The target is an antibiotic biosynthesis monooxygenase from Propionibacteriaceae.

Target sequence: MSYQVIAQYRARPDTADQVAELLPRLAAASRTEAGCQAYTVNRDLEDTARFVIVETYRTAEDLATHRETEHFNEIAVGQIIPLLAHREVSAGQLDPV

Starting nanobody, numbered sequentially along the chain: QVQLVESGGGLVQPGGSLRLSCAASGSDISDSDVGWYRQAPGKQRELVAHITIGGRIIYADSVKGRFTISRDNAKNTVYLQMNSLKPEDTAVYYCNELTGKLVDARGNFYRWSNSWGQGTQVTVSS

Structure prediction before any mutation:
Amino acid sequence: MSYQVIAQYRARPDTADQVAELLPRLAAASRTEAGCQAYTVNRDLEDTARFVIVETYRTAEDLATHRETEHFNEIAVGQIIPLLAHREVSAGQLDPV
Amino acid sequence: QVQLVESGGGLVQPGGSLRLSCAASGSDISDSDVGWYRQAPGKQRELVAHITIGGRIIYADSVKGRFTISRDNAKNTVYLQMNSLKPEDTAVYYCNELTGKLVDARGNFYRWSNSWGQGTQVTVSS
């Protein structure tokens, strides 16, 4: 069983390349977490300000742990979020009983 | 529908103090990550202070020791106490809240989104 996260980011028009530079660093740090099973970053080929991040955790508690990490708070909260026009995150259990 | 309304901005001399407020409606800030960001003229928006839902507080290095973020859950309001203000603190200050809700009947799927306020101007000049 796993807990799936889909994050949708839209950068402001003038910040898209900065977001594209920061996201791989967040992904690499996030993959070091014991509870992170996968972390991929995807940039929309037609709307280059749009990014989709697909994350997989062992449990919902491991997602909560991810949001308290130093790398999440320094990179996502401190550097990426201020560059975004929009951020939406959806999460749920992939393998329901 | 989440709405965030900032207030408390104004003109202040260097060394002065201001207290910003962010009143939330349509959400419960006790269930949210909340923060303050700012944008100075000609600069990009930057983090000032953030409180996670778990209570961890993070400050930008430039404001550490001078600014204090807090929340009053009963008033559904986030505050930023700004002391020892400097000209470089001049900016529009924005409140941000990450709010979530259960989106399926069985309680297994959640959606979170960031909401921004309209901003309040802080000007520090002699």
């Amino acid at each position: 069983m796993s807990y799936q996260v889909i994050a949708q980011y839209r950068a402001r028009p003038d910040t898209a390349d900065q977001v594209a530079e920061l996201l791989p660093r967040l992904a690499a740090a996030s993959r070091t977490e014991a509870g992170c099973q996968a972390y991929t970053v995807n940039r929309d080929l037609e709307d280059t300000a749009r990014f989709v991040i697909v994350e997989t955790y062992r449990t919902a508690e491991d997602l909560a742990t991810h949001r308290e990490t130093e790398h999440f708070n320094e990179i996502a909260v401190g550097q990426i979020i201020p560059l975004l026009a929009h951020r939406e995150v959806s999460a749920g259990q992939l393998d329901p009983v | 529908q989440v709405q965030l309304v900032e207030s408390g901005g104004g003109l202040v001399q260097p060394g002065g103090s201001l207290r910003l407020s962010c009143a939330a409606s349509g959400s419960d800030i006790s269930d949210s990550d909340v923060g303050w960001y700012r944008q100075a003229p000609g600069k990009q928006r930057e983090l000032v202070a953030h409180i996670t839902i778990g209570g961890r507080i993070i400050y930008a290095d430039s404001v550490k020791g001078r600014f204090t973020i807090s929340r009053d859950n009963a008033k559904n309001t986030v505050y930023l106490q700004m002391n020892s203000l400097k000209p470089e603190d001049t900016a529009v200050y924005y409140c941000n809240e990450l709010t979530g809700k259960l989106v399926d009947a069985r309680g297994n799927f959640y959606r979170w989104s960031n909401s921004w306020g309209q901003g309040t101007q802080v000007t520090v000049s002699s």

All structures and binding outcomes here are predictions from modeled complexes, not measurements.

## Trial 1

I53D+I58V+R111K alters the binder's CDR2 and CDR3. Ile53 grazes target Arg67, Ile58 rests against Asn73, and Arg111 forms a salt bridge with Glu88 and a hydrogen bond with Ser90.

Predicted affinity is lower, and the starting design remains the baseline. Lys111 keeps the salt bridge but loses the Ser90 bond, while Asp53 and Val58 contact the target much as before. Binder Thr52 also loses its packing against Glu68. These small losses may add up, but none is isolated.

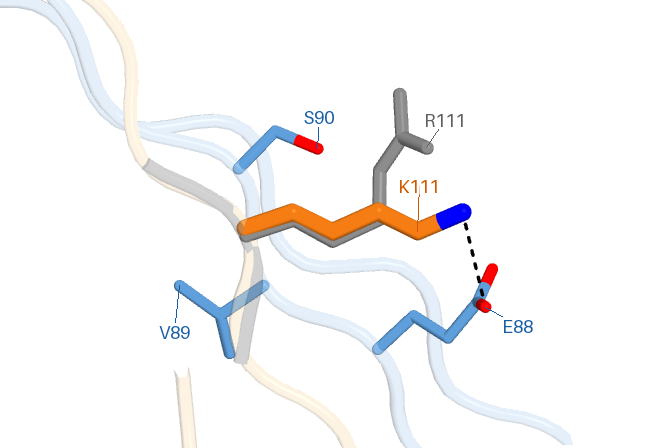
R111K beside target Glu88, Val89 and Ser90, with the old side chain gray, the new one orange and target residues blue. These views use one predicted model apiece and draw its polar contacts as dashes; only those that persist from model to model count as bonds in the text.

## Trial 2

R56H+N108H replaces CDR2 Arg56, which hydrogen-bonds to the backbone of target Glu68, and CDR3 Asn108, which brushes Ala91, Gly92 and Gln93.

The pair is expected to reduce affinity and is dropped. His108 gains a backbone bond with target Gln93, but His56 makes only glancing contact. Binder Tyr37 loses its bond to the Val77 backbone and Thr52 its packing against Glu68, so a looser fit along the target's helices may be responsible.

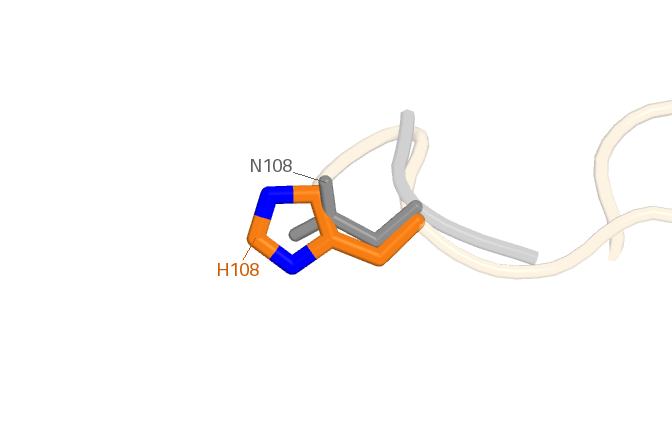
N108H, with no target residue close enough to be drawn.

## Trial 3

L98E+G107T changes CDR3, where Leu98 lightly contacts target Arg67 and Arg87 and Gly107 has no persistent partner.

Predicted affinity is much higher, and this design becomes the baseline. Glu98 forms salt bridges with both arginines, placing negative charge in a positive patch. Thr107 bonds backbone to backbone with target Gln93. Binder Asn108 now engages Tyr3 and Trp112 reaches Leu63, although Tyr37 loses contact with Ile81. Better seating of CDR3 as a whole is a plausible cause, and neither mutation can be credited alone.

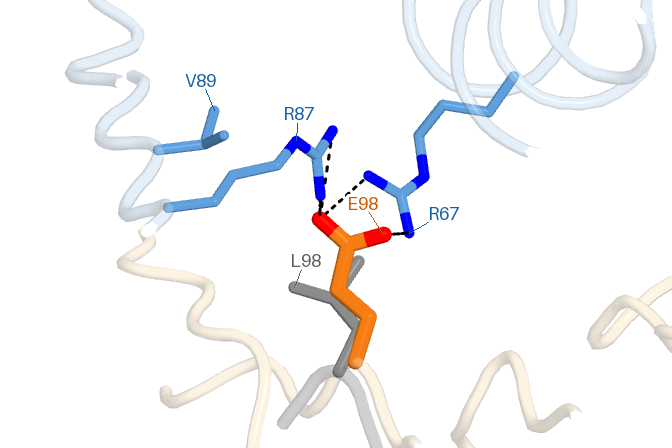
L98E with target Arg67, Arg87 and Val89.

## Trial 4

In T52I+G54Q+F109Y, CDR2 Thr52 hydrogen-bonds to and lies against target Glu68, which Gly54 only skims. CDR3 Phe109 covers the strand residues Ser90, Ala91 and Gly92.

This combination is expected to reduce affinity, so the baseline stands. Gln54 bonds to Glu68, and Tyr109 adds a bond to Ser90. Ile52, however, has no hydroxyl and leaves Glu68 for a faint contact with Asn73. Losing a polar anchor there without a substitute may outweigh the gains.

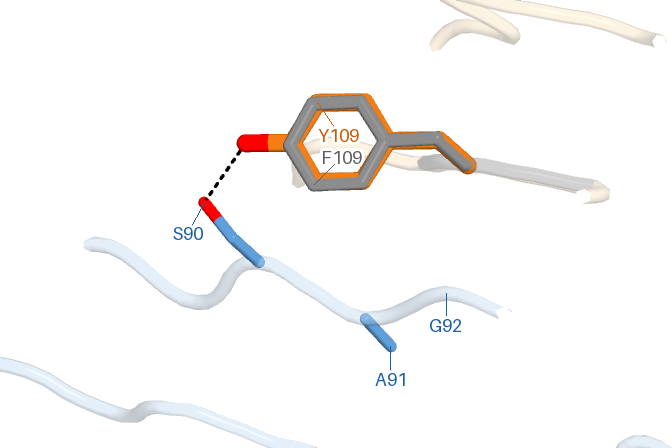
F109Y with target Ser90, Ala91 and Gly92.

## Trial 5

T52S+E98L+N114Q alters the binder's Thr52 contact with target Glu68 and its Glu98 salt bridges with Arg67 and Arg87. It also replaces CDR3 Asn114, which engages Arg87 through packing and hydrogen bonds, including backbone pairing.

Predicted affinity is essentially unchanged, and the mutations are not retained. Ser52 preserves the Glu68 bond, Leu98 leans on Arg87, and Gln114 still bonds to Arg87 but without backbone pairing. The Glu98 salt bridges thus appear dispensable here, perhaps offset by new packing of binder Tyr37 and Ile58 against target Ile81 and Val77.

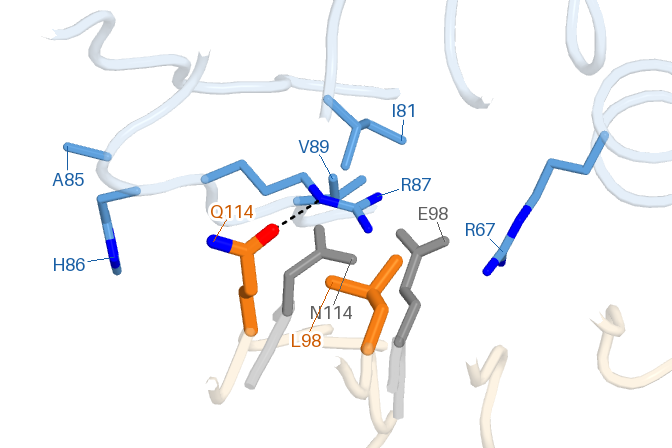
N114Q+E98L with target Arg67, Ile81, Ala85, His86, Arg87 and Val89.

## Trial 6

D33E+E98Y+W112F replaces CDR1 Asp33, salt-bridged to target Arg67, and Glu98, bridged to Arg67 and Arg87. CDR3 Trp112 pairs with the Val89 backbone and nestles against Leu63, Val89 and Ala91.

No clear change in affinity is expected, and the baseline is kept. Glu33 scarcely reaches Arg67. The smaller Phe112 retains only the Val89 contacts, while Tyr98 lies against both arginines and Val89. Its ring may compensate for the lost charge pairing and tryptophan surface.

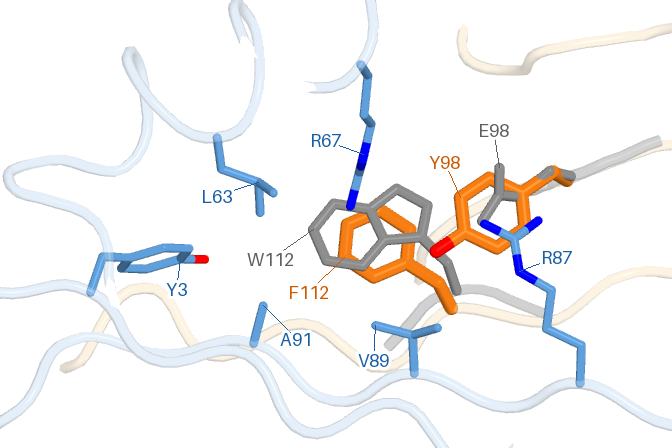
W112F+E98Y with target Tyr3, Leu63, Arg67, Arg87, Val89 and Ala91.

## Trial 7

S113T+N114M changes adjacent CDR3 residues. Ser113 is marginally in contact with target Arg87 and Glu88, and Asn114 packs against and hydrogen-bonds to Arg87.

The pair is expected to enhance affinity and is carried forward. Met114 keeps the backbone pairing with Arg87 and extends its packing to Leu84 and His86, while Thr113 stays peripheral. In the binder framework, Tyr37 regains Ile81 and Trp116 bonds to the Leu84 backbone. A flexible, nonpolar side chain probably suits this junction of helix and strand, although Met114 is not tested alone.

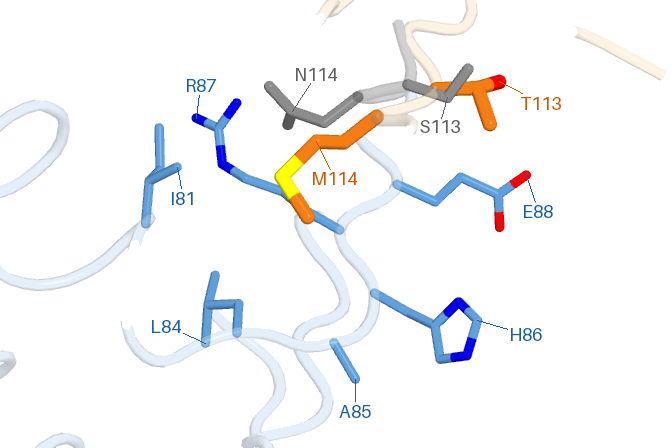
N114M+S113T with target Ile81, Leu84, Ala85, His86, Arg87 and Glu88.

## Trial 8

R56T+T107H+F109I replaces binder Arg56, bonded to the target's Glu68 backbone, Thr107, paired with the Gln93 backbone, and Phe109, which lies over Ser90 to Gly92.

Predicted affinity stays about level, leaving the baseline in place. Thr56 and the backbone of binder Gly54 both bond to Glu68. His107 and Ile109 make only slight contacts, and Asn108 loses its packing against target Tyr3. Gains in CDR2 may balance a looser CDR3.

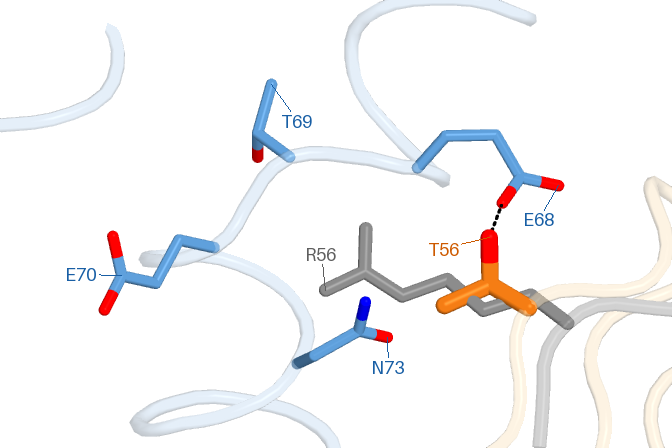
R56T with target Glu68, Thr69, Glu70 and Asn73.

## Trial 9

In D33H+I58V, the outgoing binder residues are Asp33, salt-bridged to target Arg67, and Ile58, resting against Asn73.

The design is predicted to bind about as well as the baseline and is set aside. Both new residues merely graze those partners, and binder Trp112 loses contact with Leu63. This suggests that the Asp33 salt bridge and Ile58 packing contribute little.

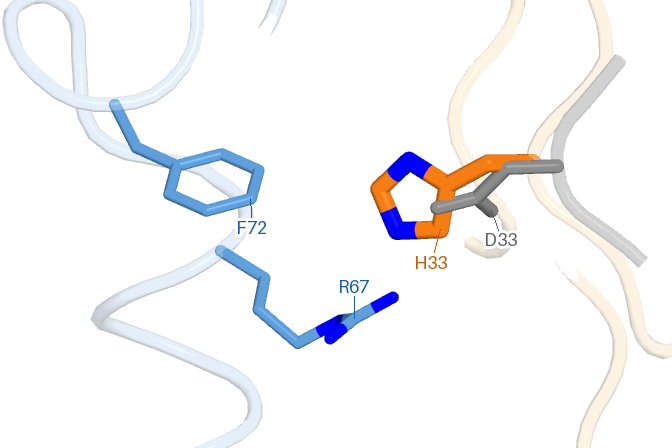
D33H with target Arg67 and Phe72.

## Trial 10

F109W+T113I+M114W enlarges CDR3 side chains along the target's strand. Phe109 covers Ser90 to Gly92, Thr113 brushes Arg87, and Met114 contacts Leu84, His86 and Arg87, pairing with the backbone of the last.

Lower affinity is predicted, and the baseline holds. Trp109 keeps the same partners, and Ile113 has none. Trp114 reaches Ile81 but loses the backbone pairing, while binder Arg111 loses its contacts with Glu88 and Ser90. The added bulk may push this part of CDR3 away from the strand.

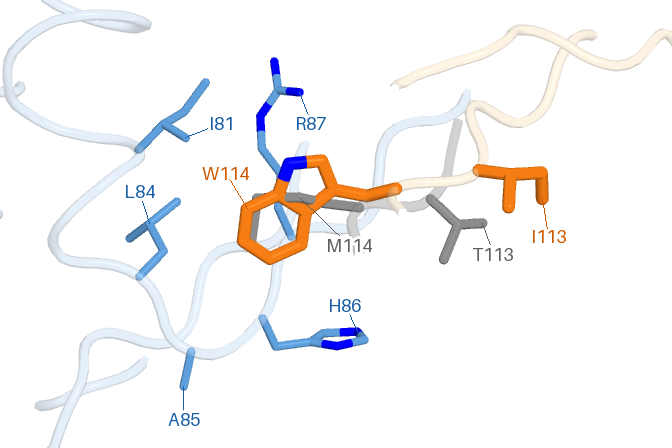
M114W+T113I with target Ile81, Leu84, Ala85, His86 and Arg87.

## Trial 11

T107E+T113S replaces binder Thr107, paired with the backbone of target Gln93, and Thr113, at the fringe of Arg87.

Expected affinity is similar, and neither mutation is adopted. Glu107 keeps the Gln93 bond, which needs no particular side chain, and Ser113 remains marginal. Tolerance of the return to serine points to Met114 as the likelier source of the gain in trial 7.

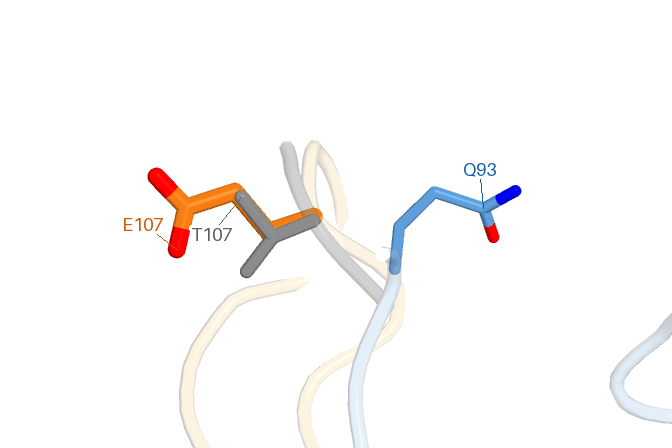
T107E with target Gln93.

## Trial 12

R56G+N108K removes the binder's Arg56 side chain, bonded to the target's Glu68 backbone, and replaces Asn108, which lies against Tyr3 and bonds to it through the backbone.

The baseline stays, as no appreciable shift in affinity is predicted. Gly56 makes no lasting contact. Lys108 keeps the Tyr3 bond and forms a salt bridge with target Glu61. Either that bridge compensates, or Arg56 matters little.

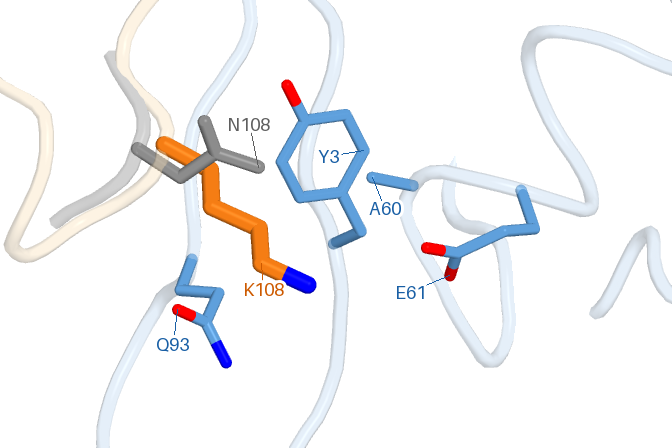
N108K with target Tyr3, Ala60, Glu61 and Gln93.

## Trial 13

E98Y+Y110H exchanges binder Glu98, salt-bridged to target Arg67 and Arg87, and Tyr110, whose backbone pairs with Ala91.

Predicted affinity is comparable, and the pair is not kept. Tyr98 again lies against the arginines and Val89, and His110 preserves the backbone pairing. Packing seems able to stand in for charge at position 98. Binder Arg111 also loses its Ser90 bond, so that bond alone is unlikely to explain trial 1.

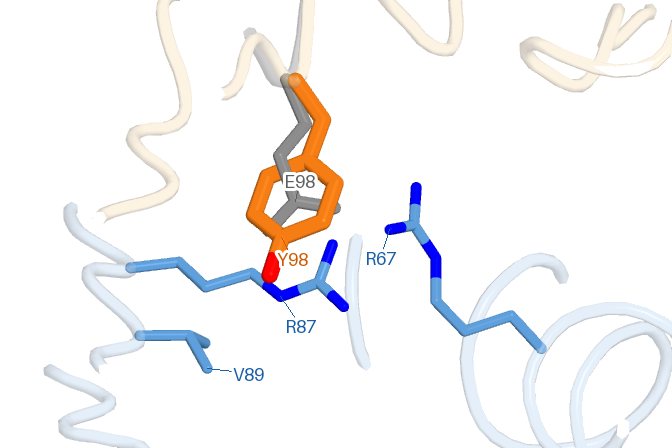
E98Y with target Arg67, Arg87 and Val89.

## Trial 14

H50A+F109Y changes CDR2 His50, which sits against target Val77, and CDR3 Phe109, over Ser90 to Gly92.

The mutations are expected to leave affinity much as it was, and the baseline continues. Ala50 hardly reaches Val77. Tyr109 bonds to Ser90 while binder Arg111 ceases to, possibly an even exchange. Its tolerance here suggests that the CDR2 mutations caused the decline in trial 4.

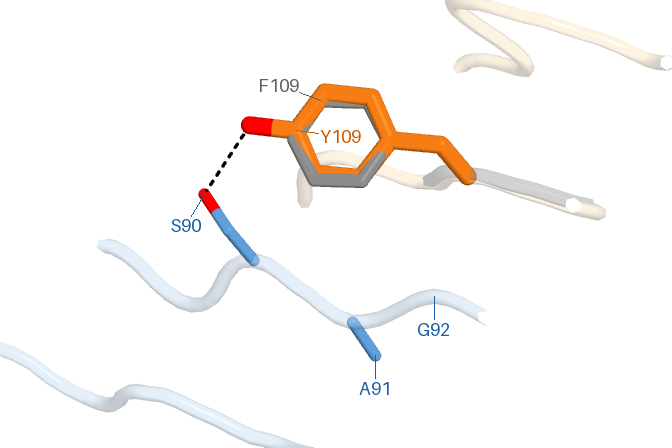
F109Y with target Ser90, Ala91 and Gly92.

## Trial 15

D33S+I53E+Y110I spans all the binder's CDRs. Asp33 is salt-bridged to target Arg67, Ile53 has no stable partner in this baseline, and Tyr110 pairs with the Ala91 backbone.

Predicted affinity is higher, and the design becomes the baseline. Ser33 makes no sustained contact, Glu53 skims Arg67 and Glu68, and Ile110 keeps the backbone pairing. Binder Gly54 gains a backbone bond to Glu68, but packing against target Ile81, Leu84 and Gly92 diminishes. Isoleucine favors strand conformations and might steady CDR3, although the contacts do not readily explain the gain.

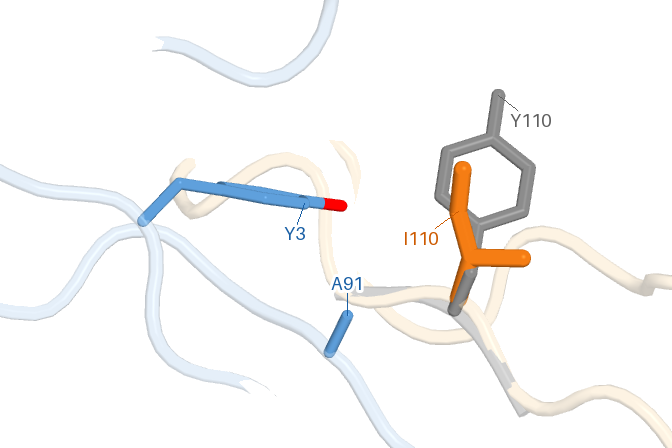
Y110I with target Tyr3 and Ala91.

## Trial 16

T52S+F109Y replaces binder Thr52, hydrogen-bonded to target Glu68, and Phe109, now resting against Ser90 and Ala91.

Little difference in affinity is predicted, so the baseline is retained. Both new residues reproduce the old contacts, although binder Leu47 slips off target Val77. The conserved hydroxyl at 52 and aromatic ring at 109 probably account for the tolerance.

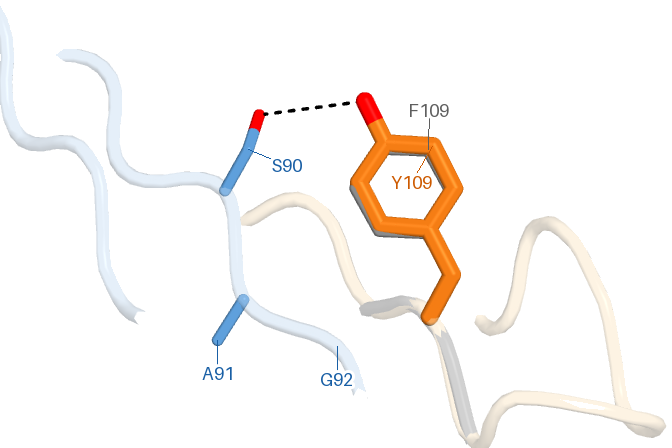
F109Y with target Ser90, Ala91 and Gly92.

## Trial 17

T52R+T113K introduces positive charges in place of binder Thr52, bonded to target Glu68, and Thr113, lightly contacting Arg87 and Glu88.

The pair is expected neither to enhance nor to reduce affinity appreciably and is not adopted. Arg52 gives up Glu68, bonds to Asn73 and the Arg67 backbone, and lies along Phe72, Asn73 and Val77. Lys113 remains peripheral. The wider contacts may be offset by the lost bond and repulsion from target Arg67.

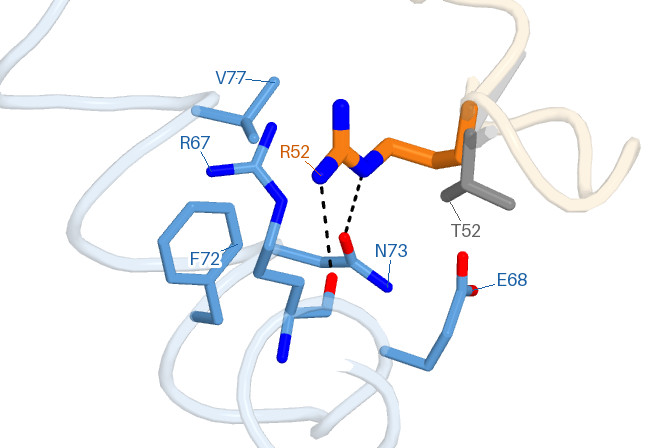
T52R with target Arg67, Glu68, Phe72, Asn73 and Val77.

## Final design and target preferences

The best design is that of trial 15, carrying D33S+I53E+L98E+G107T+Y110I+S113T+N114M. Its predicted affinity is much higher than that of the starting nanobody, and its interface is modeled with confidence.

Final sequence: QVQLVESGGGLVQPGGSLRLSCAASGSDISDSSVGWYRQAPGKQRELVAHITEGGRIIYADSVKGRFTISRDNAKNTVYLQMNSLKPEDTAVYYCNEETGKLVDARTNFIRWTMSWGQGTQVTVSS

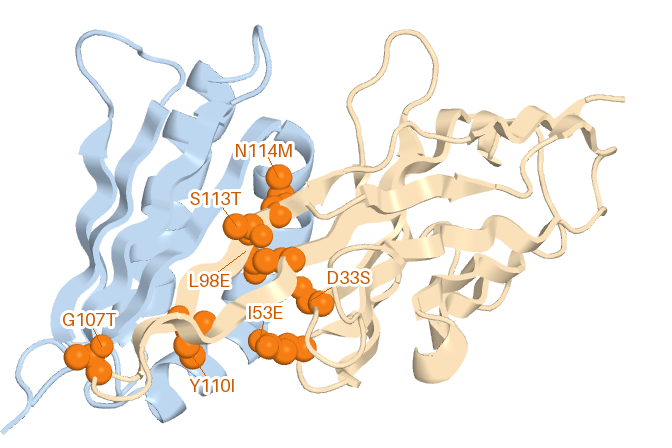
The final complex, with the target pale blue, the binder pale orange and side chains that differ from the start as orange spheres.

The predictions favor a CDR3 that runs along the target strand from Arg87 to Gln93, pairing backbones through binder positions 107, 110, 112 and 114. Side chains can vary at 107, 110 and 113. The best design places flexible, nonpolar Met114 against target His86 and Arg87, Trp112 against Leu63 and Val89, Phe109 over Ser90 and Ala91, and Arg111 opposite Glu88. Binder position 98, facing Arg67 and Arg87, accepts either glutamate for charge pairing or tyrosine or leucine for packing.

On the helical side, binder framework residues Tyr37, Leu47 and Trp116, never varied here, cover the largely nonpolar patch of target Val77, Gly78, Ile81 and Pro82. Binder position 52 appears to need a hydrogen-bonding side chain near Glu68, whereas an acid at 33 is unnecessary.

The predictions argue against bulk that disrupts strand pairing at 114, a purely nonpolar residue at 52, and changes that cost the Tyr37 bond to Val77. Each caution rests on combined mutations, so the role of any single residue remains an inference.